# Side-chain chemistry of a nanobody against the galactanase GanB

The site on arabinogalactan endo-beta-1,4-galactanase (GanB) from Cellvibrio japonicus posed a mixed chemical problem. Its tryptophan rings offered broad surfaces to cover, but among them lay acidic side chains, which are costly to remove from water unless they receive a hydrogen bond or an opposite charge.

Target sequence: NTGVADNTPFYVGADLSYVNEMESCGATYRDQGKKVDPFQLFADKGADLVRVRLWHNATWTKYSDLKDVSKTLKRAKNAGMKTLLDFHYSDTWTDPEKQFIPKAWAHITDTKELAKALYDYTTDTLASLDQQQLLPNLVQVGNETNIEILQAEDTLVHGIPNWQRNATLLNSGVNAVRDYSKKTGKPIQVVLHIAQPENALWWFKQAKENGVIDYDVIGLSYYPQWSEYSLPQLPDAIAELQNTYHKPVMIVETAYPWTLHNFDQAGNVLGEKAVQPEFPASPRGQLTYLLTLTQLVKSAGGMGVIYWEPAWVSTRCRTLWGKGSHWENASFFDATRKNNALPAFLFFKADYQASAQAE

Starting nanobody (VHH): EVQLVESGGGLVQPGGSLTLSCAASGFSVDHQWLAWYRQAPGKKRELVAGIYQSGKTYYMDSVKGRFTISRDNAKNSVYLQMNSLRAEDTAVYYCARQTYSRHGYDTYQHWGQGTLVTVSS

Computed backbone of the complex, before any changes:
Amino acid sequence: NTGVADNTPFYVGADLSYVNEMESCGATYRDQGKKVDPFQLFADKGADLVRVRLWHNATWTKYSDLKDVSKTLKRAKNAGMKTLLDFHYSDTWTDPEKQFIPKAWAHITDTKELAKALYDYTTDTLASLDQQQLLPNLVQVGNETNIEILQAEDTLVHGIPNWQRNATLLNSGVNAVRDYSKKTGKPIQVVLHIAQPENALWWFKQAKENGVIDYDVIGLSYYPQWSEYSLPQLPDAIAELQNTYHKPVMIVETAYPWTLHNFDQAGNVLGEKAVQPEFPASPRGQLTYLLTLTQLVKSAGGMGVIYWEPAWVSTRCRTLWGKGSHWENASFFDATRKNNALPAFLFFKADYQASAQAE
Amino acid sequence: EVQLVESGGGLVQPGGSLTLSCAASGFSVDHQWLAWYRQAPGKKRELVAGIYQSGKTYYMDSVKGRFTISRDNAKNSVYLQMNSLRAEDTAVYYCARQTYSRHGYDTYQHWGQGTLVTVSS
Repeated sequence: NTGVADNTPFYVGADLSYVNEMESCGATYRDQGKKVDPFQLFADKGADLVRVRLWHNATWTKYSDLKDVSKTLKRAKNAGMKTLLDFHYSDTWTDPEKQFIPKAWAHITDTKELAKALYDYTTDTLASLDQQQLLPNLVQVGNETNIEILQAEDTLVHGIPNWQRNATLLNSGVNAVRDYSKKTGKPIQVVLHIAQPENALWWFKQAKENGVIDYDVIGLSYYPQWSEYSLPQLPDAIAELQNTYHKPVMIVETAYPWTLHNFDQAGNVLGEKAVQPEFPASPRGQLTYLLTLTQLVKSAGGMGVIYWEPAWVSTRCRTLWGKGSHWENASFFDATRKNNALPAFLFFKADYQASAQAE
Repeated sequence: EVQLVESGGGLVQPGGSLTLSCAASGFSVDHQWLAWYRQAPGKKRELVAGIYQSGKTYYMDSVKGRFTISRDNAKNSVYLQMNSLRAEDTAVYYCARQTYSRHGYDTYQHWGQGTLVTVSS
């Protein structure tokens, strides 16, 4: 068997959730010394998918609400890229440690009532975007949902999910997307997203046992610093997930530092401990990391790679985390050269080889 | 409230053994990323051993083969078995719950107060 021909598109994309905010804070983006629109730059360099986070009602910021997300989706669409909408189902960041219920829903204790709120919100959001011709091609029902979603803020951050409750809530979000797609005849792929492969191996087993099965894509965050899977070992985890659940795996978040220098007062998340022996913290090392990762994902039969926040550059604005960016050393823009594009952009157009065959 | 309480430290001669315990309350140790760190006077806190969510373990080079990290879900505890102790193992040992965050310094690590191990003749 020469293997089944792989007709699934392979995405090379970027999460561009910060661009509107960075520009309002005075950021400019350059390529070869000339000011450029970053959405057009990513598209011109070969990116084909833009990921954007959506918060329910984050009163501490003007961004990542539906208005801001609509602007991002419109910019991505006008540049010719497909889109992935990443529901956080929270008023702030969700990650493996935090899945805080939105304030508007904090009074809801009954799981079925909460599931209805989730369903209606998801449906209303999709309908609003659809009216603007901005319906996303893919939807994440949750972000890094390693723990039980929609938890009170005073709940311990990490525990074993109540899977009866968790499955009911997750399926409510999935059903909202499925029902909307069926009603309108417009296809939307559903992604479930877990941080790090070792956690996904455990989580998707639990999800299947509890009736969470109606999704299209297994989304992974992969940051080698925080995974028990080294980059060479990553294909083993991808293969296990795909063989067990018969869903393609997409890396929906990754990043790598192009320098260890800090250019503002905000300390950078990816420091010395993020550096792998094979890939120095340099512009070439950042590119080589991405080329290697993406080739491994493609060879394993995966669906794509999305880089997280390559445009979150340093500005003078304050965010929840302080003044500046915690990510400028992982962006695709050189802070020492007025945010001129770095070599990492070459990862979008590199020629990646599909997996050959059967064994 | 999340708490980690280390115990089992003490004075021991070179070549001796000691078992450190870390009792967790306010969360389950099951399927958690947990680690032991140590800090000698005047030095940076350094990783000693860790146990990933899967149960896979890892160790700093100088303690490989001598130290073993383990977890006991029934007792909600993490242990560090230290054998063939050397003078350079003298330090305050801390148990920690490891986390990650892409958004700055706010790691959601929780630390114990530490337990002193002194290795001297």

Residues are numbered sequentially along each chain, without an antibody numbering scheme. However plausible, all structures and binding effects here were computed, and none was measured. In each trial, a script made one or two changes to the incumbent, the best design so far.

1. Changing binder phenylalanine 27 to histidine in CDR1 and serine 54 to tyrosine in CDR2 was predicted to be damaging. Phe27 had only grazed target His158, while Ser54 had hydrogen-bonded to target Glu228. Tyrosine may have been too bulky there, but the variant could not be placed reliably, and neither change was tested alone.

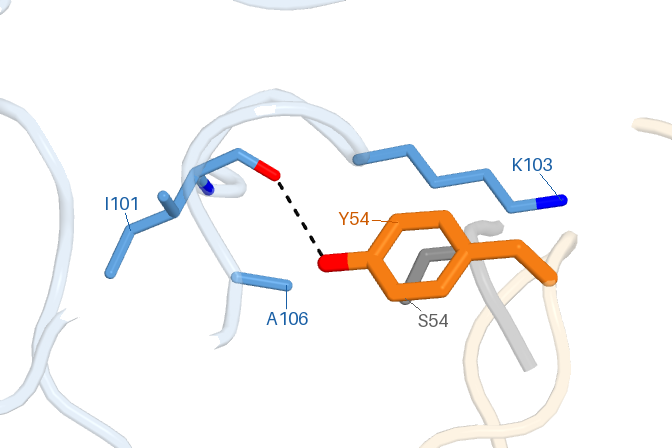
Serine 54 to tyrosine, with the old binder overlaid on the new pose, shows the old side chain in gray, the new in orange, and target Ile101, Lys103 and Ala106 in blue. In every panel, a dashed line is a polar contact in that particular model; the description keeps to bonds found in a majority of the models.

2. With binder tryptophan 33 changed to valine in CDR1 and serine 54 to histidine, predicted affinity decreased. Trp33 had rested against target Trp226, and Ser54 had bonded to target Glu228. No dependable pose emerged, so lost ring contact and crowding at position 54 were both possible causes.

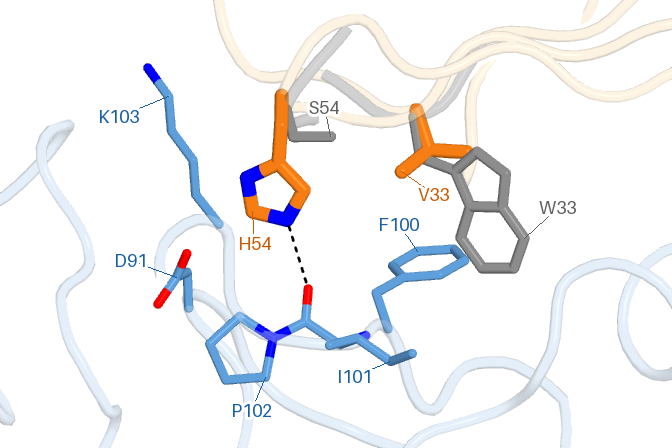
Serine 54 to histidine and tryptophan 33 to valine are shown with target Asp91, Phe100 and Lys103, the old binder overlaid on the new pose.

3. Changing binder serine 28 to threonine in CDR1 and serine 54 to glycine increased predicted affinity, and both were carried forward. Ser28 had lacked a steady partner, and Thr28 merely brushed target His158. Gly54 now bonded to target Glu228 through its backbone, and binder Lys56 gained a backbone hydrogen bond to the same residue, although binder Gln53 lost its bond to target Asn199. Glycine perhaps let the loop settle closer, but its contribution was not isolated.

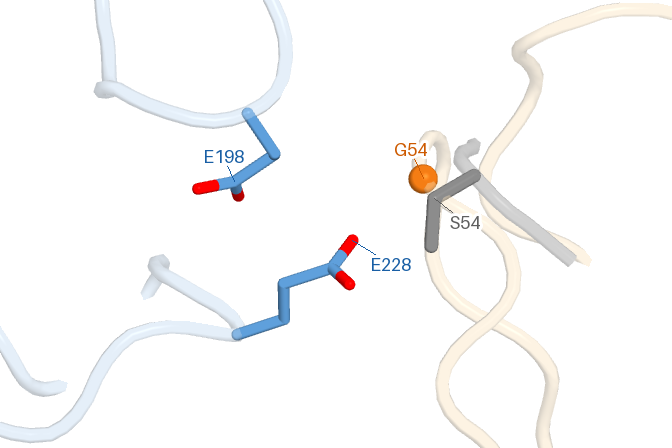
Serine 54 to glycine is shown with target Glu198 and Glu228.

4. In the binder's CDR3, glutamine 98 to glutamate together with histidine 103 to tyrosine was predicted to be advantageous, giving a new incumbent. Position 98 made no steady target contact before or after. His103 had lain against target Trp93, Trp308 and Trp321; Tyr103 kept these, reached Trp312 and hydrogen-bonded to Trp93. Binder Ser101 also gained a bond to target Asp95. The larger ring plausibly filled this aromatic cluster better, though Glu98 could have helped indirectly.

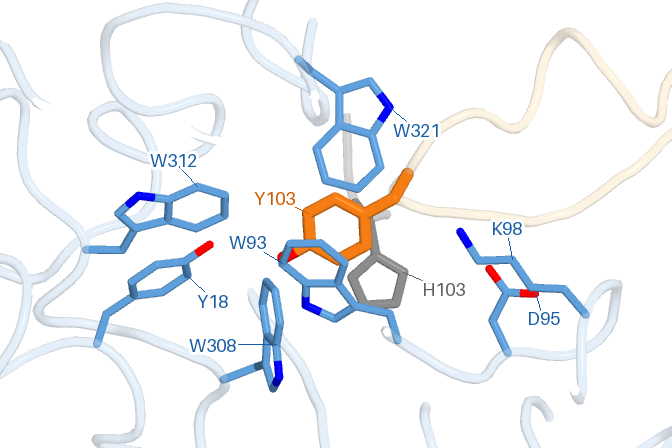
Histidine 103 to tyrosine is shown with target Trp93, Trp308, Trp312 and Trp321.

5. Binder tyrosine 103 to phenylalanine decreased predicted affinity. The ring still met all four target tryptophans and added Val269, but without a hydroxyl it lost the bond to Trp93. Among other shifts, binder Thr28 gained a backbone bond with target His158, and binder Trp33 lost contact with target Trp226. The hydroxyl therefore seemed useful, whether for bonding or for positioning the loop.

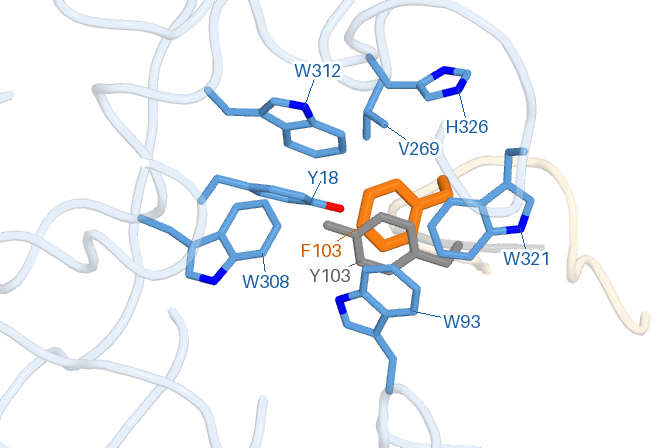
Tyrosine 103 to phenylalanine is shown with target Trp93, Val269, Trp308 and Trp321.

6. Changing binder arginine 97 to histidine in CDR3 was predicted to be severely damaging. Arg97 had formed a salt bridge with target Glu97 and leaned on target His158. The new pose was uncertain, but a shorter, mostly neutral histidine probably could not maintain that charge pair.

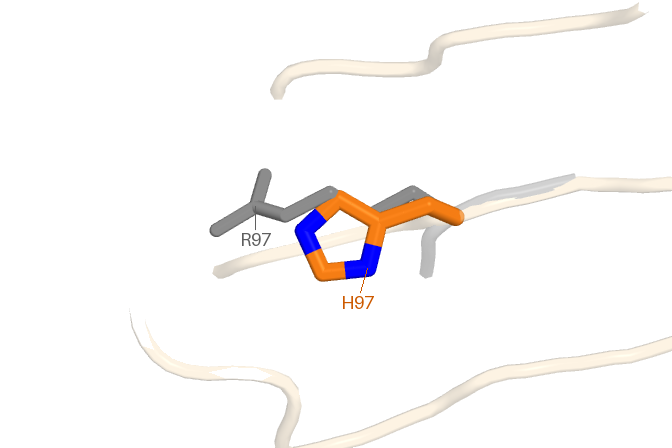
Arginine 97 to histidine is shown with the old binder overlaid on the new pose.

7. When binder glycine 55 was changed to threonine in CDR2 and tyrosine 103 to histidine, predicted affinity decreased sharply. Gly55 had lightly touched target Glu228, and Tyr103 had occupied the tryptophan cluster. The variant had no trustworthy pose. Earlier designs had docked with His103, suggesting that threonine added a strain of its own, though this remained untested.

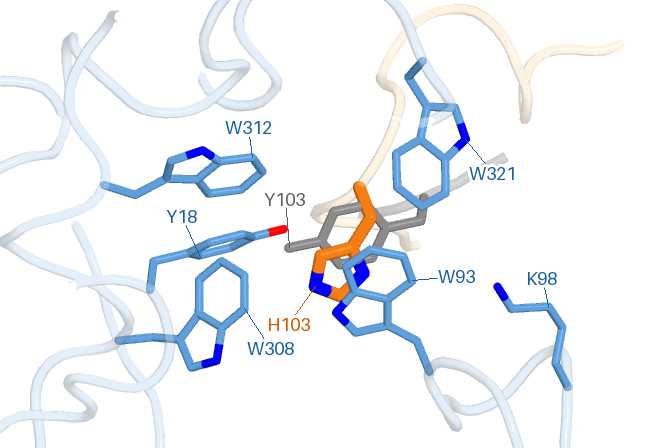
Tyrosine 103 to histidine is shown with target Trp93, Trp308, Trp312 and Trp321.

8. Binder glutamine 53 to glycine, in CDR2, was predicted to be highly damaging. Gln53 had lain against target Asn199, and the variant could not be positioned with confidence. Removing the side chain may have both sacrificed that contact and loosened the loop.

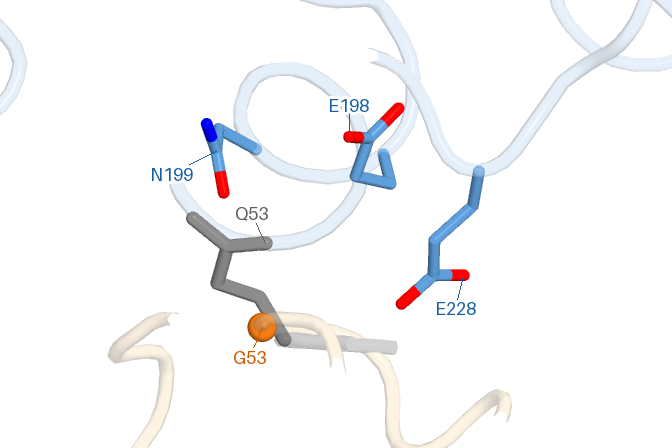
Glutamine 53 to glycine is shown with target Glu198, Asn199 and Glu228.

9. Binder glutamine 53 to serine increased predicted affinity and was retained in the incumbent. Ser53 hydrogen-bonded to target Asn199, which glutamine had by then only touched. Binder Tyr100 gained contacts with target Asn199 and Glu198, including a hydrogen bond to the latter, while leaving Ala195; binder Arg102 left target Trp327. Given the glycine result, the benefit probably came from a well-placed hydroxyl more than from smallness alone.

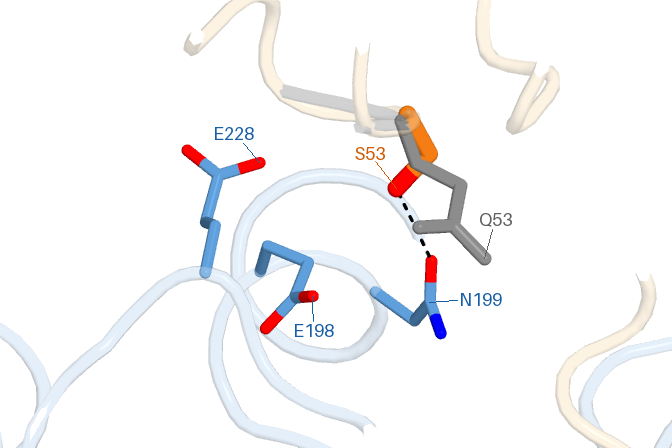
Glutamine 53 to serine is shown with target Glu198, Asn199 and Glu228.

10. Changing binder tyrosine 103 to asparagine brought a large decrease in predicted affinity. In this incumbent, Tyr103 contacted target Val269, Trp308 and Trp321, without its earlier bond to Trp93. Asn103 kept only Trp321, and the binder shifted, separating its Trp33 from target Trp226. A small amide apparently could not cover so broad a nonpolar surface.

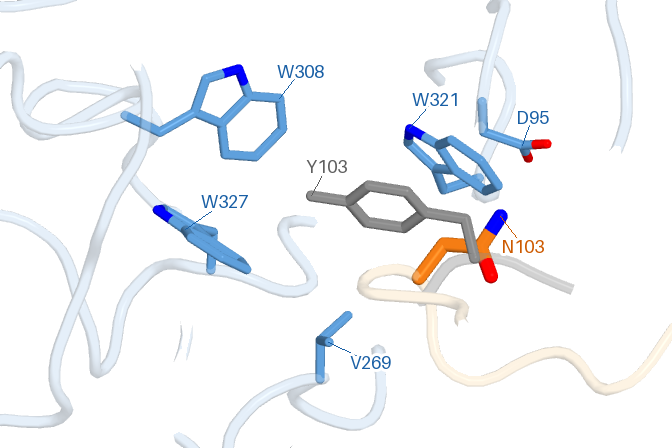
Tyrosine 103 to asparagine is shown with target Val269, Trp308 and Trp321.

11. Binder lysine 56 to arginine in CDR2, paired with tyrosine 108 to histidine in CDR3, was predicted to be damaging. Arg56 preserved the contacts with target Glu228 and added a hydrogen bond to Gln233, while His108 touched target Glu97, Lys98 and His158, as tyrosine had. These local contacts did not explain the result. Elsewhere some contacts were gained, but binder Thr99 and Ser101 lost packing against target Glu97, as did binder Tyr103 against target Trp308.

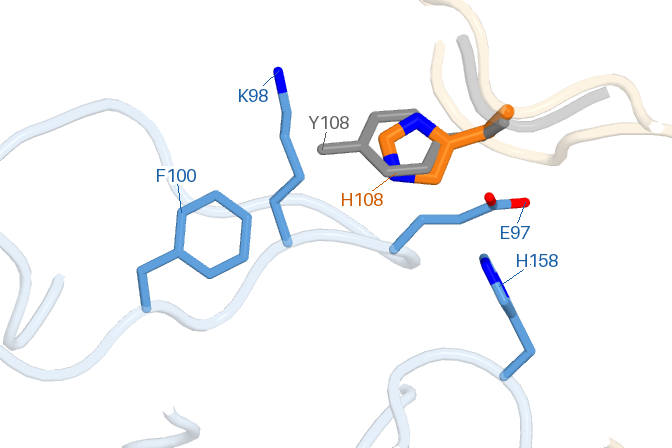
Tyrosine 108 to histidine is shown with target Glu97, Lys98, Phe100 and His158.

12. With binder tyrosine 52 changed to histidine in CDR2, predicted affinity decreased greatly. Tyr52 had covered target Ser227 and Glu228. The smaller, more polar ring may have supported this stretch poorly, although no reliable pose was available to confirm it.

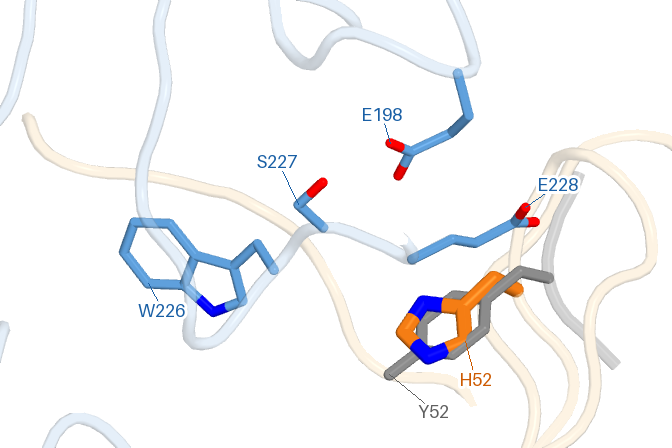
Tyrosine 52 to histidine is shown with target Trp226, Ser227 and Glu228.

13. Combining binder tyrosine 52 to histidine with glycine 54 to tyrosine was predicted to be strongly damaging. Both original residues had engaged target Glu228, one by packing and the other through its backbone, and the variant's placement was unresolved. Since His52 alone had carried a large penalty, the effect of Tyr54 could not be judged.

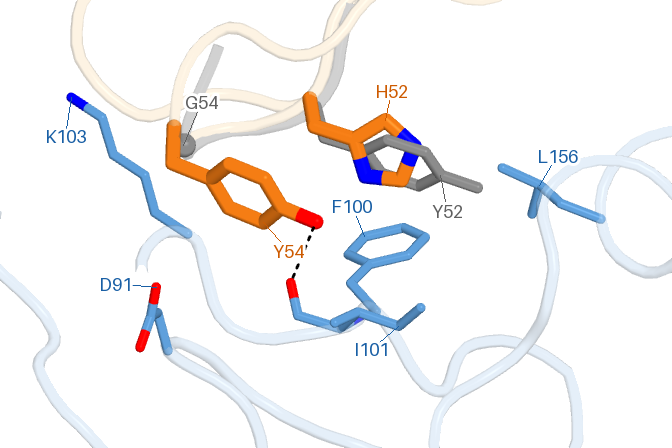
Tyrosine 52 to histidine and glycine 54 to tyrosine are shown with target Asp91, Phe100 and Leu156, the old binder overlaid on the new pose.

14. Binder tyrosine 100 to lysine, in CDR3, decreased predicted affinity steeply. Tyr100 had nestled among target Pro96, Gln196, Glu198, Asn199 and Trp226, hydrogen-bonding to Glu198. Lys100 only skimmed Trp226, and the binder moved, gaining CDR1 hydrogen bonds but losing contacts made by its Trp33, Tyr52 and Lys56. Even near acidic residues, a positive charge seemed a poor substitute for the ring.

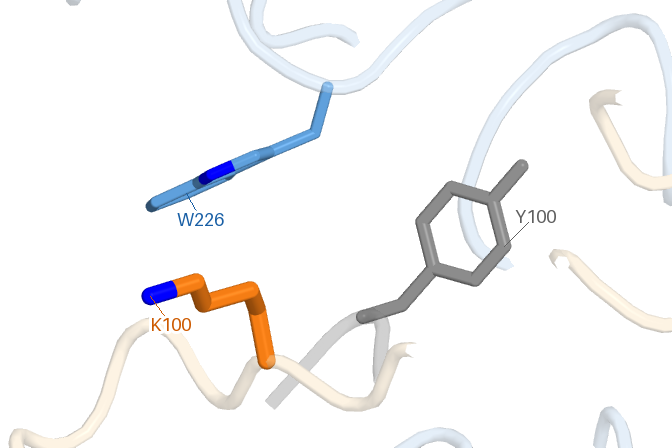
Tyrosine 100 to lysine is shown with target Trp226, the old binder overlaid on the new pose.

The best design overall came from trial 9. It carried Thr28, Ser53, Gly54, Glu98 and Tyr103, and its predicted affinity was far above that of the start.

Final sequence: EVQLVESGGGLVQPGGSLTLSCAASGFTVDHQWLAWYRQAPGKKRELVAGIYSGGKTYYMDSVKGRFTISRDNAKNSVYLQMNSLRAEDTAVYYCARETYSRYGYDTYQHWGQGTLVTVSS

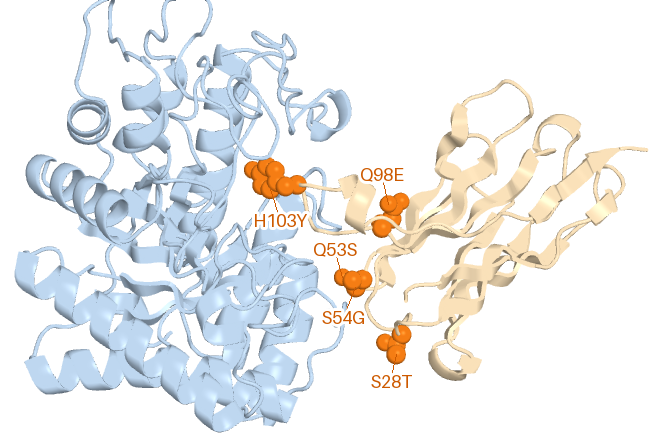
The final complex is shown with the target in pale blue, the binder in pale orange and the side chains that differ from the start as orange spheres.

The predictions favored a CDR3 that met rings with rings and acids with polar partners. Single changes supported tyrosine at binder positions 100 and 103 and arginine at 97. In the confidently modelled final interface, binder Arg102 also formed salt bridges with target Glu144 and Glu253, and binder Thr99 and Ser101 bonded to target Glu97 and Asp95, respectively, though these three positions were never varied.

In CDR2, the predictions favored tyrosine at 52 against target Ser227 and Glu228, and serine at 53 facing target Asn199. Support for binder Trp33, Gly54, Gly55, Lys56 and Tyr108 came only from paired changes. The predictions argued against shrinking the interface tyrosines, removing the hydroxyl at 103 or the side chain at 53, giving up the charge at 97 and, less certainly, placing a bulky ring at 54.